# Shaping a nanobody against ImpC

The target was protein ImpC from Escherichia coli.

Target sequence: MIRIEILFDRQSTKNLKSGTLQALQNEIEQRLKPHYPEIWLRIDQGSAPSVSVTGARNDKDKERILSLLEEIWQDDSWLPAA

Starting nanobody, numbered sequentially along the chain: EVQVVESGGGLVQPGGSLRLSCAASGFSISEPLVSLGWYRQAPGNQHERVAIIGSLGNTKYPDSVKGRFTISRDNAKNTGYLQMNSLKSEDTAVYYCATRSLSQDDIGANYWGQGTQVTVSS

Structure prediction before any mutation:
């Protein structure tokens, strides 16, 4: 089972718009579940920013997952309207 | 606070080269998922993304600049670069550096610099 944890910096994001983390979670699930139907995903705020991907089959698969997360993060389409 | 500041713009003849710099502060460009992008806008047009580099070193370019522009990053200097070669008059625009990171206080937006003017004219 692939486990993905994305932590935003709590101090920097204390005024986060409602629904932003849920929108990110929804987009990641849509993009990853066709390839990895049994993923565990946690998106939250923490004491420091971090990204963790564990349970991947090999380093190439881990890199592919990280690349997909980066594409989602760079894409404006999932963000809530201002 | 998260900031980026562009520099290196100027006036250049067609066929010339310029290198733009994007100095980051308030975050480290080596953090996970940090991306750096270069955008340009000419008067009356929308912003066009001309390069983006991700945290894994992966890059993307539109066909309009592919082969002529190269984005890079120097994590030790906390700085990104855009090398622009074989410049054409249609490359004339204000160029902006933009970033997105997990340390932003507003996740809904890129953080933009003030822009640097690039003018390609004979």
């Amino acid at each position: 089972m692939i486990r993905i944890e994305i932590l935003f910096d709590r101090q920097s994001t204390k005024n986060l718009k409602s629904g932003t983390l849920q929108a990110l979670q929804n987009e990641i699930e849509q993009r990853l579940k066709p390839h990895y139907p049994e993923i565990w995903l946690r998106i939250d705020q923490g004491s420091a920013p971090s990204v963790s991907v564990t349970g991947a089959r090999n380093d190439k698969d881990k890199e592919r997952i990280l690349s997909l997360l980066e594409e989602i993060w760079q894409d404006d389409s999932w963000l809530p309207a201002a | 606070e998260v900031q980026v500041v562009e520099s290196g713009g100027g006036l250049v003849q067609p066929g010339g080269s310029l290198r733009l710099s994007c100095a980051a502060s308030g975050f480290s460009i080596s953090e996970p998922l940090v991306s750096l992008g270069w955008y340009r806008q000419a008067p009356g047009n929308q912003h066009e993304r001309v390069a983006i580099i991700g945290s894994l070193g992966n890059t993307k370019y539109p066909d309009s600049v592919k082969g002529r522009f190269t984005i890079s990053r120097d994590n030790a200097k906390n700085t990104g670069y855009l090398q622009m070669n074989s410049l054409k008059s249609e490359d004339t625009a204000v160029y902006y550096c933009a970033t997105r990171s997990l340390s932003q206080d507003d996740i809904g937006a890129n953080y933009w610099g003030q822009g640097t003017q690039v003018t390609v004219s004979s």

All structures and binding outcomes here were computed rather than measured.

## The edge of CDR3

The first variant, D105E in the binder's CDR3, did essentially nothing to predicted binding relative to the starting design. D105 had only grazed target S12, whereas glutamate, with the same charge and one more methylene, reached a hydrogen bond with target N15. Elsewhere, binder R49 and N58 gained hydrogen bonds to target Q74. Exposed polar groups already bond well to water, which may be why the new partners brought no clear benefit. The starting design remained the running best.

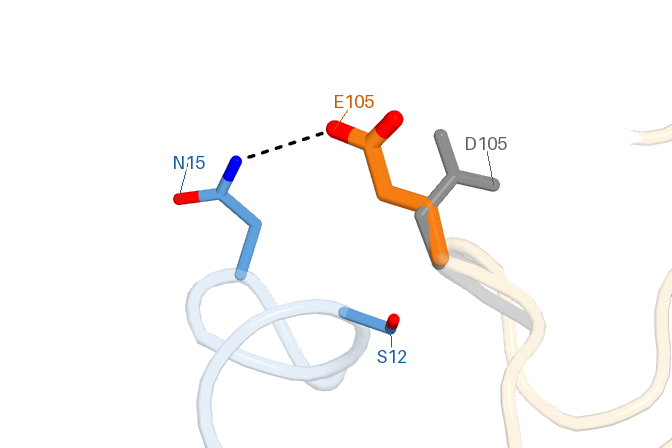
D105E beside target S12 and N15, with the old side chain in gray, the new one in orange and target residues in blue. The close-ups each come from a single predicted structure, whose polar contacts are dashed; the text follows the consensus of the predictions, so the two can differ.

## CDR1 and the target's strand

After P32L in CDR1, the binder was predicted to bind as before. Proline had rested against S50 and V51 on a target strand, and leucine kept only V51. Binder L33 and I107 picked up target I6 and W78, respectively, while binder L102 lost its packing with target W73. This looked like an even trade of nonpolar contacts, and the substitution was set aside.

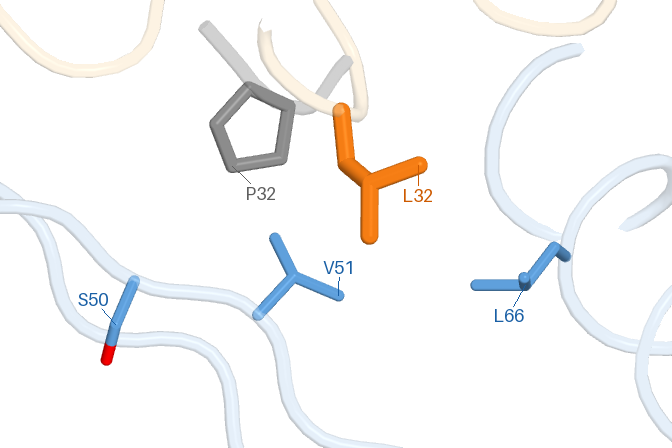
P32L with target S50, V51 and L66.

Per the model, P32I moved binding neither up nor down from the running best. The isoleucine could not be placed reliably, so there was no telling what replaced proline's contacts with target S50 and V51. The starting design stayed in place.

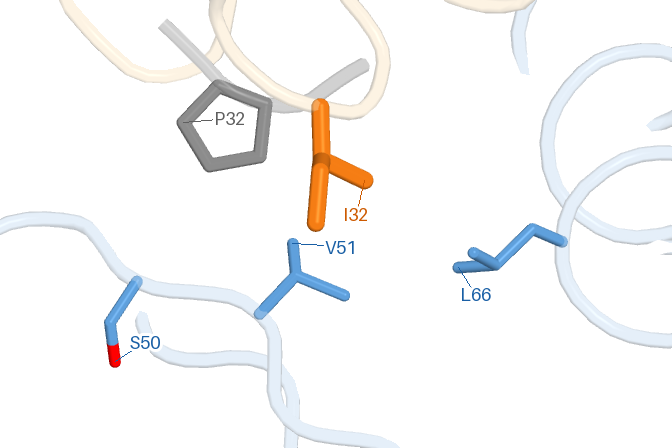
P32I with target S50, V51 and L66.

## CDR1 and CDR3 across the target's surface

Under P32L, D105E and N110Y together, predicted affinity went up slightly. Binder L32 again touched target V51 but not S50, and E105 only brushed target S12, T13 and N15. At CDR3 position 110, asparagine had made no lasting contact, while the longer tyrosine formed a hydrogen bond to the backbone of target Q74. Binder L33 also gained packing with target I6.

It is tempting to credit the tyrosine, since the other two substitutions had been neutral alone. But N110Y was never tested by itself, so the small gain belonged to the combination. All three entered the new running best.

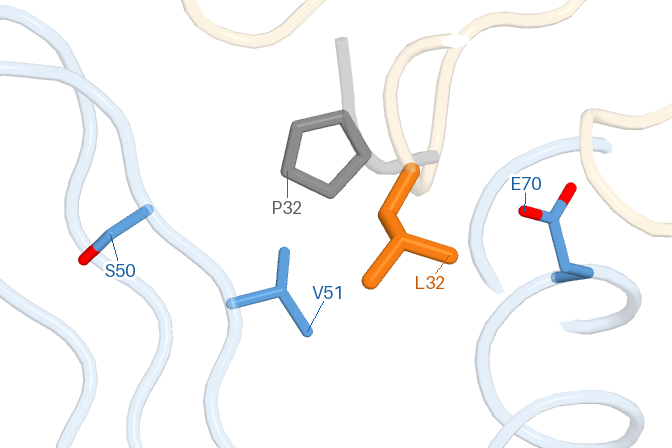
P32L, one of the three substitutions, with target S50, V51 and E70.

The I107P variant improved predicted binding over the running best. In CDR3, isoleucine had lain against target F8, T13, L16, T20 and W73, and proline kept F8, T13 and L16. Binder E105 now leaned on target N15, while the salt bridge from binder R100 to target D76 disappeared.

These contacts alone did not explain the gain. Proline's ring restricts the backbone, so one possibility is that it held CDR3 near its bound shape while still covering a nonpolar patch. I107P was carried forward.

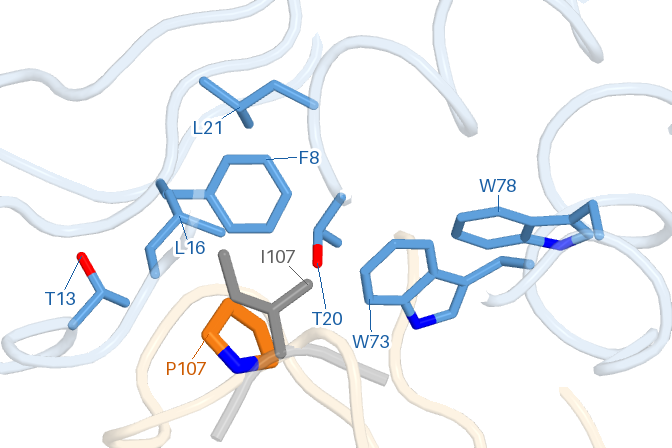
I107P with target F8, T13, L16, T20, L21, W73 and W78.

## The flank of CDR2

After T59A, the binder was expected to bind about as tightly as the running best. Neither threonine nor alanine held a contact with the target. Binder L56 and N58 gained hydrogen bonds to target E70 as binder L33 lost its hold on that residue, shifts that may have cancelled out. T59 was retained.

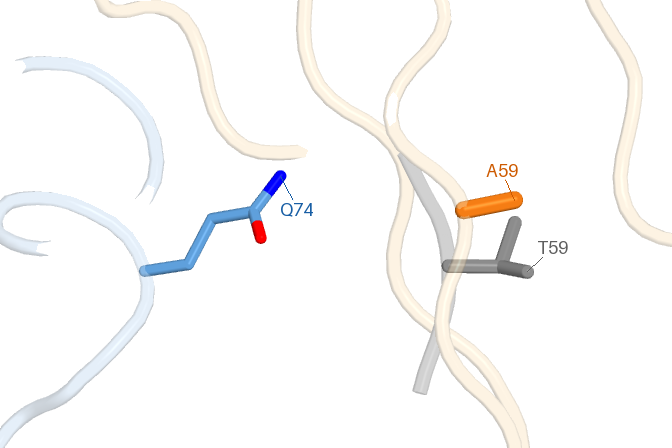
T59A with target Q74.

## CDR3 and the target's hydrophobic patch

Modelled binding moved downward after L102I. Leucine had nestled among target I6, F8, P49 and W73, with its backbone hydrogen bonded to that of target D9. Isoleucine kept F8, P49 and W73 and added S50, but gave up both I6 and the D9 bond. Further along the loop, binder S103 and E105 lost backbone hydrogen bonds to target S12 and K14.

The two side chains are equal in size, but isoleucine branches right next to the backbone. That shape plausibly fitted the patch less well and pulled the loop out of register. The running best kept L102.

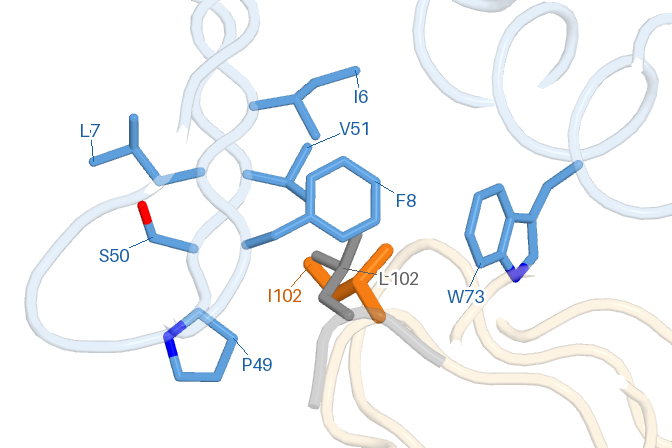
L102I with target I6, L7, F8, P49, S50, V51 and W73.

## CDR2 along the target's helix

Under N58R, computed affinity held steady. Asparagine had made a hydrogen bond to target Q74, while arginine instead bonded to and lay against S67, about two turns back along the same helix. Target E70 gained a hydrogen bond with binder L56 but lost those with L33 and S55. One polar arrangement seemed as good as the other, and N58 stayed.

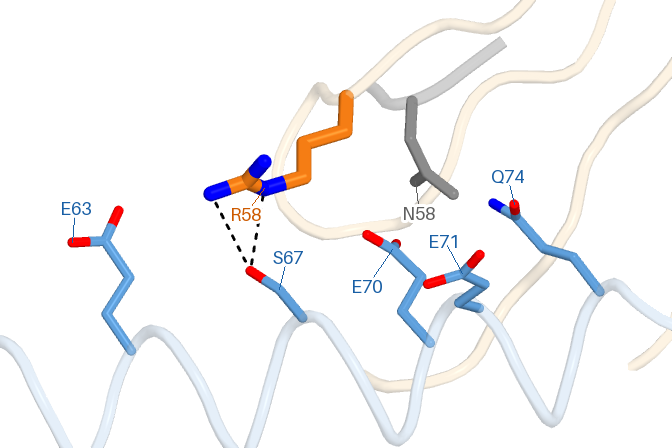
N58R with target E63, S67, E70, E71 and Q74.

What G54S did to predicted binding was reduce it. Glycine had just skimmed target E70 and Q74, whereas serine pressed against E70. Next door, binder S55 lost its backbone hydrogen bond to E70, and binder K60 lost its salt bridge with target E71. Gains elsewhere, including the return of the salt bridge from binder R100 to target D76, evidently did not compensate.

Glycine has no side chain and permits unusual backbone angles, so even a small replacement may have kept CDR2 from settling onto the helix. G54 was retained.

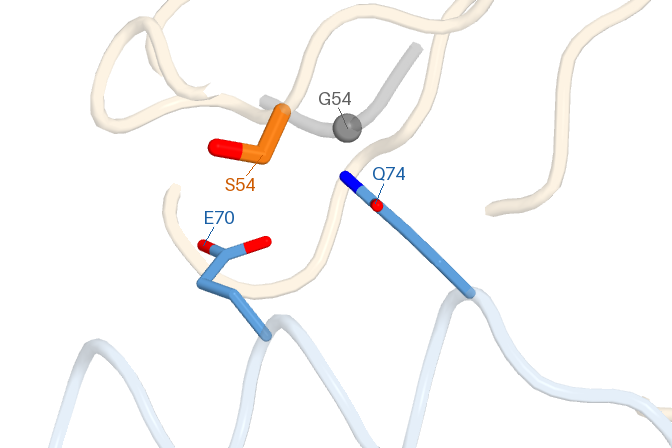
G54S with target E70 and Q74.

## CDR3 beside target F8 and W73

After L102F, the binder was predicted to bind far more loosely. Leucine had occupied a defined spot against target I6, F8, P49 and W73, but the model found no dependable placement for phenylalanine, so its contacts could not be read. A reasonable guess is that the rigid ring was too bulky. Together with L102I, this suggested that the site needed a particular shape as well as a hydrophobic side chain. Leucine stayed.

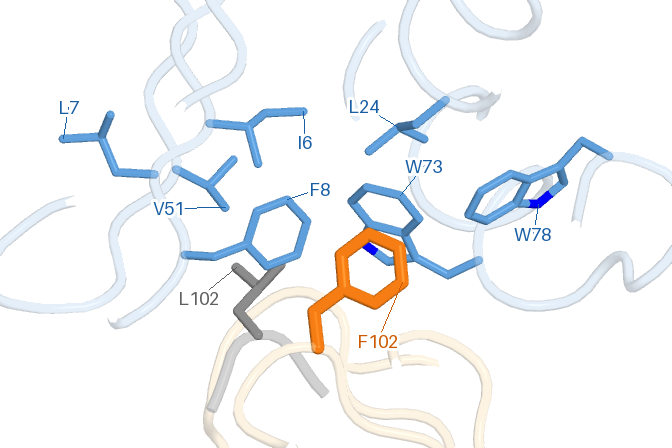
L102F with target I6, L7, F8, L24, V51, W73 and W78.

## CDR2 and CDR1 around target Q74

Per the model, I53H in CDR2 moved binding upward. Like the isoleucine before it, histidine made only glancing contact with target Q74. The visible changes lay nearby: the backbones of binder L56 and N58 gained hydrogen bonds to target E70, and N58 also packed against it, while binder L33 lost its backbone bond there.

Histidine may have helped indirectly, by altering how CDR2 sat on the helix. Similar shifts around E70 had accompanied neutral variants, however, so that explanation is tentative. I53H joined the running best.

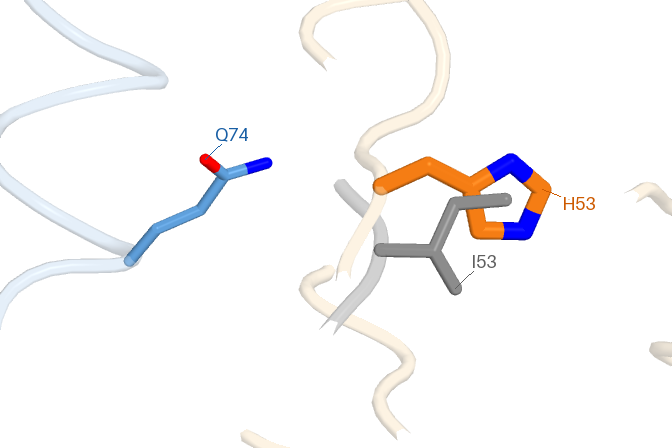
I53H with target Q74.

Under S35A in CDR1, predicted affinity went up. Serine and alanine both lay at the fringe of target W73 and Q74, and no change in contacts accounted for the result. Alanine is serine without the hydroxyl, and a hydroxyl shielded from water without a good partner carries a cost. Removing it may have suited the nonpolar surroundings of W73. S35A was carried forward.

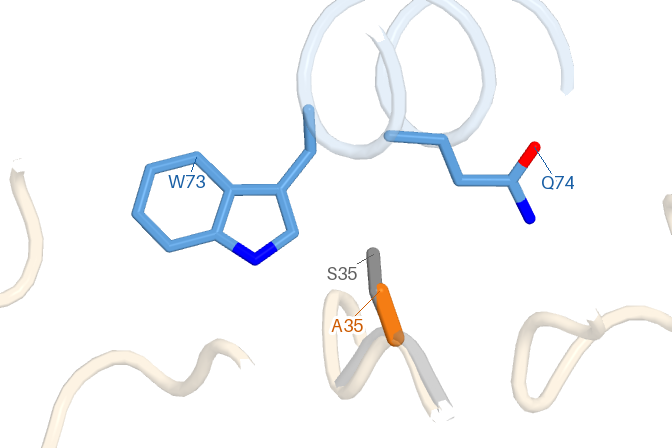
S35A with target W73 and Q74.

## The outskirts of CDR2 and CDR1

T59A, tried again on a running best that now held H53 and A35, reduced predicted binding. Position 59 still had no stable contact with the target as either residue. This time its neighbor N58 lost hydrogen bonds to target E70 and the backbone of S67, a loss that new CDR3 contacts apparently failed to offset.

The same substitution had been neutral earlier. Threonine may have come to matter by supporting the CDR2 arrangement seen after I53H, a reminder that an outcome depends on the surrounding sequence. T59 was kept.

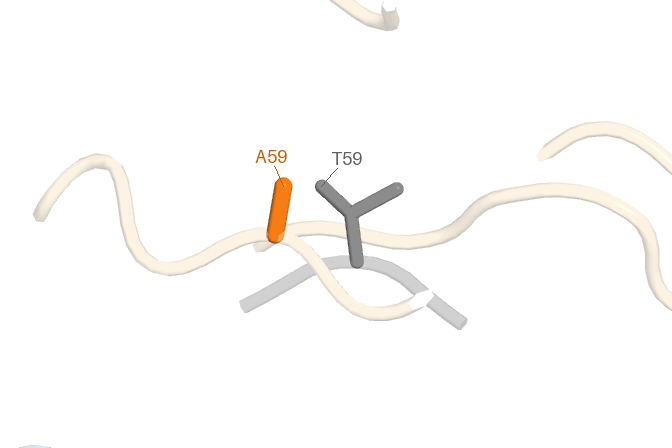
T59A, with no target residue near enough to be drawn.

After S30G in CDR1, the binder was expected to bind much as before. Neither residue engaged the target consistently. Binder N58 lost hydrogen bonds to target S67 and E70, while binder K60 gained packing with target E71 and R100 regained its salt bridge with target D76. These distant shifts seemed to balance, and the substitution was not adopted.

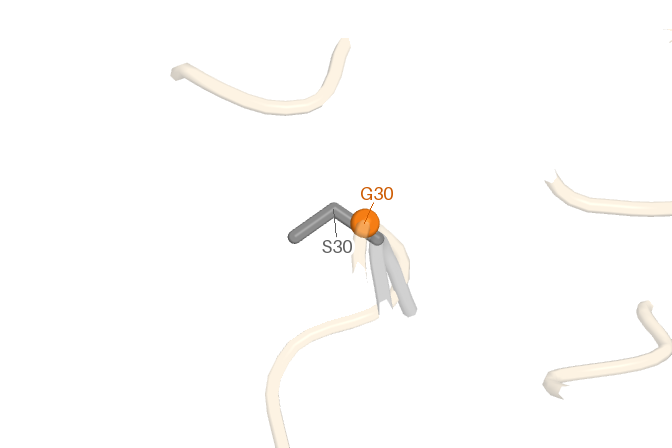
S30G, with no target residue within drawing range.

## The whole interface

The best design carried P32L, S35A, I53H, D105E, I107P and N110Y. It was predicted to bind far better than the starting nanobody, with moderate confidence in the modelled interface.

Final sequence: EVQVVESGGGLVQPGGSLRLSCAASGFSISELLVALGWYRQAPGNQHERVAIHGSLGNTKYPDSVKGRFTISRDNAKNTGYLQMNSLKSEDTAVYYCATRSLSQEDPGAYYWGQGTQVTVSS

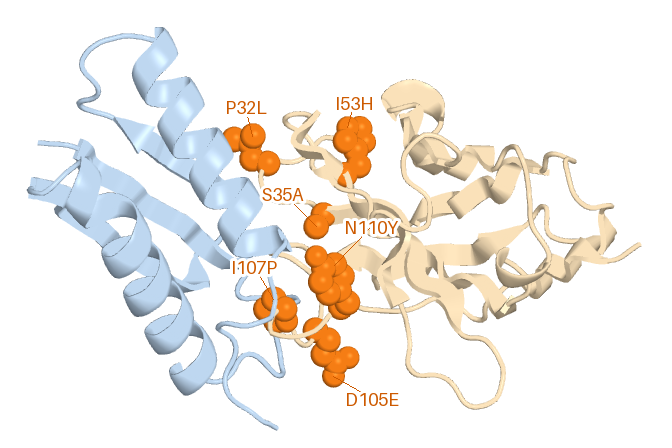
The final complex, with the target in pale blue, the binder in pale orange and side chains that differ from the start as orange spheres.

The predictions favor a hydrophobic center built around target W73. Binder L33 covered target I6, V51, L69 and W73, L102 fitted against I6, F8, P49 and W73, and R100 lay along W73 and bonded to its backbone. Among the residues tried, they favor leucine at binder position 102, proline at 107 beside target F8, T13 and L16, and a small nonpolar alanine at 35.

Around that center, they favor hydrogen bonds, many involving backbone atoms. Binder L102, S103 and E105 followed the target from D9 to N15, binder S55, L56 and N58 held target E70, and binder R49 and Y110 reached the backbone of target Q74. CDR2 did best with histidine at 53, glycine at 54 and threonine at 59, although these made little or no direct contact. Binder positions 30 and 32 were more forgiving.

The predictions argue against an early branch or an aromatic ring at binder position 102, adding even a small side chain at 54, and trimming T59 once H53 and A35 are present. They also give little reason to chase the salt bridge to target D76, which came and went without its presence ever marking an improvement.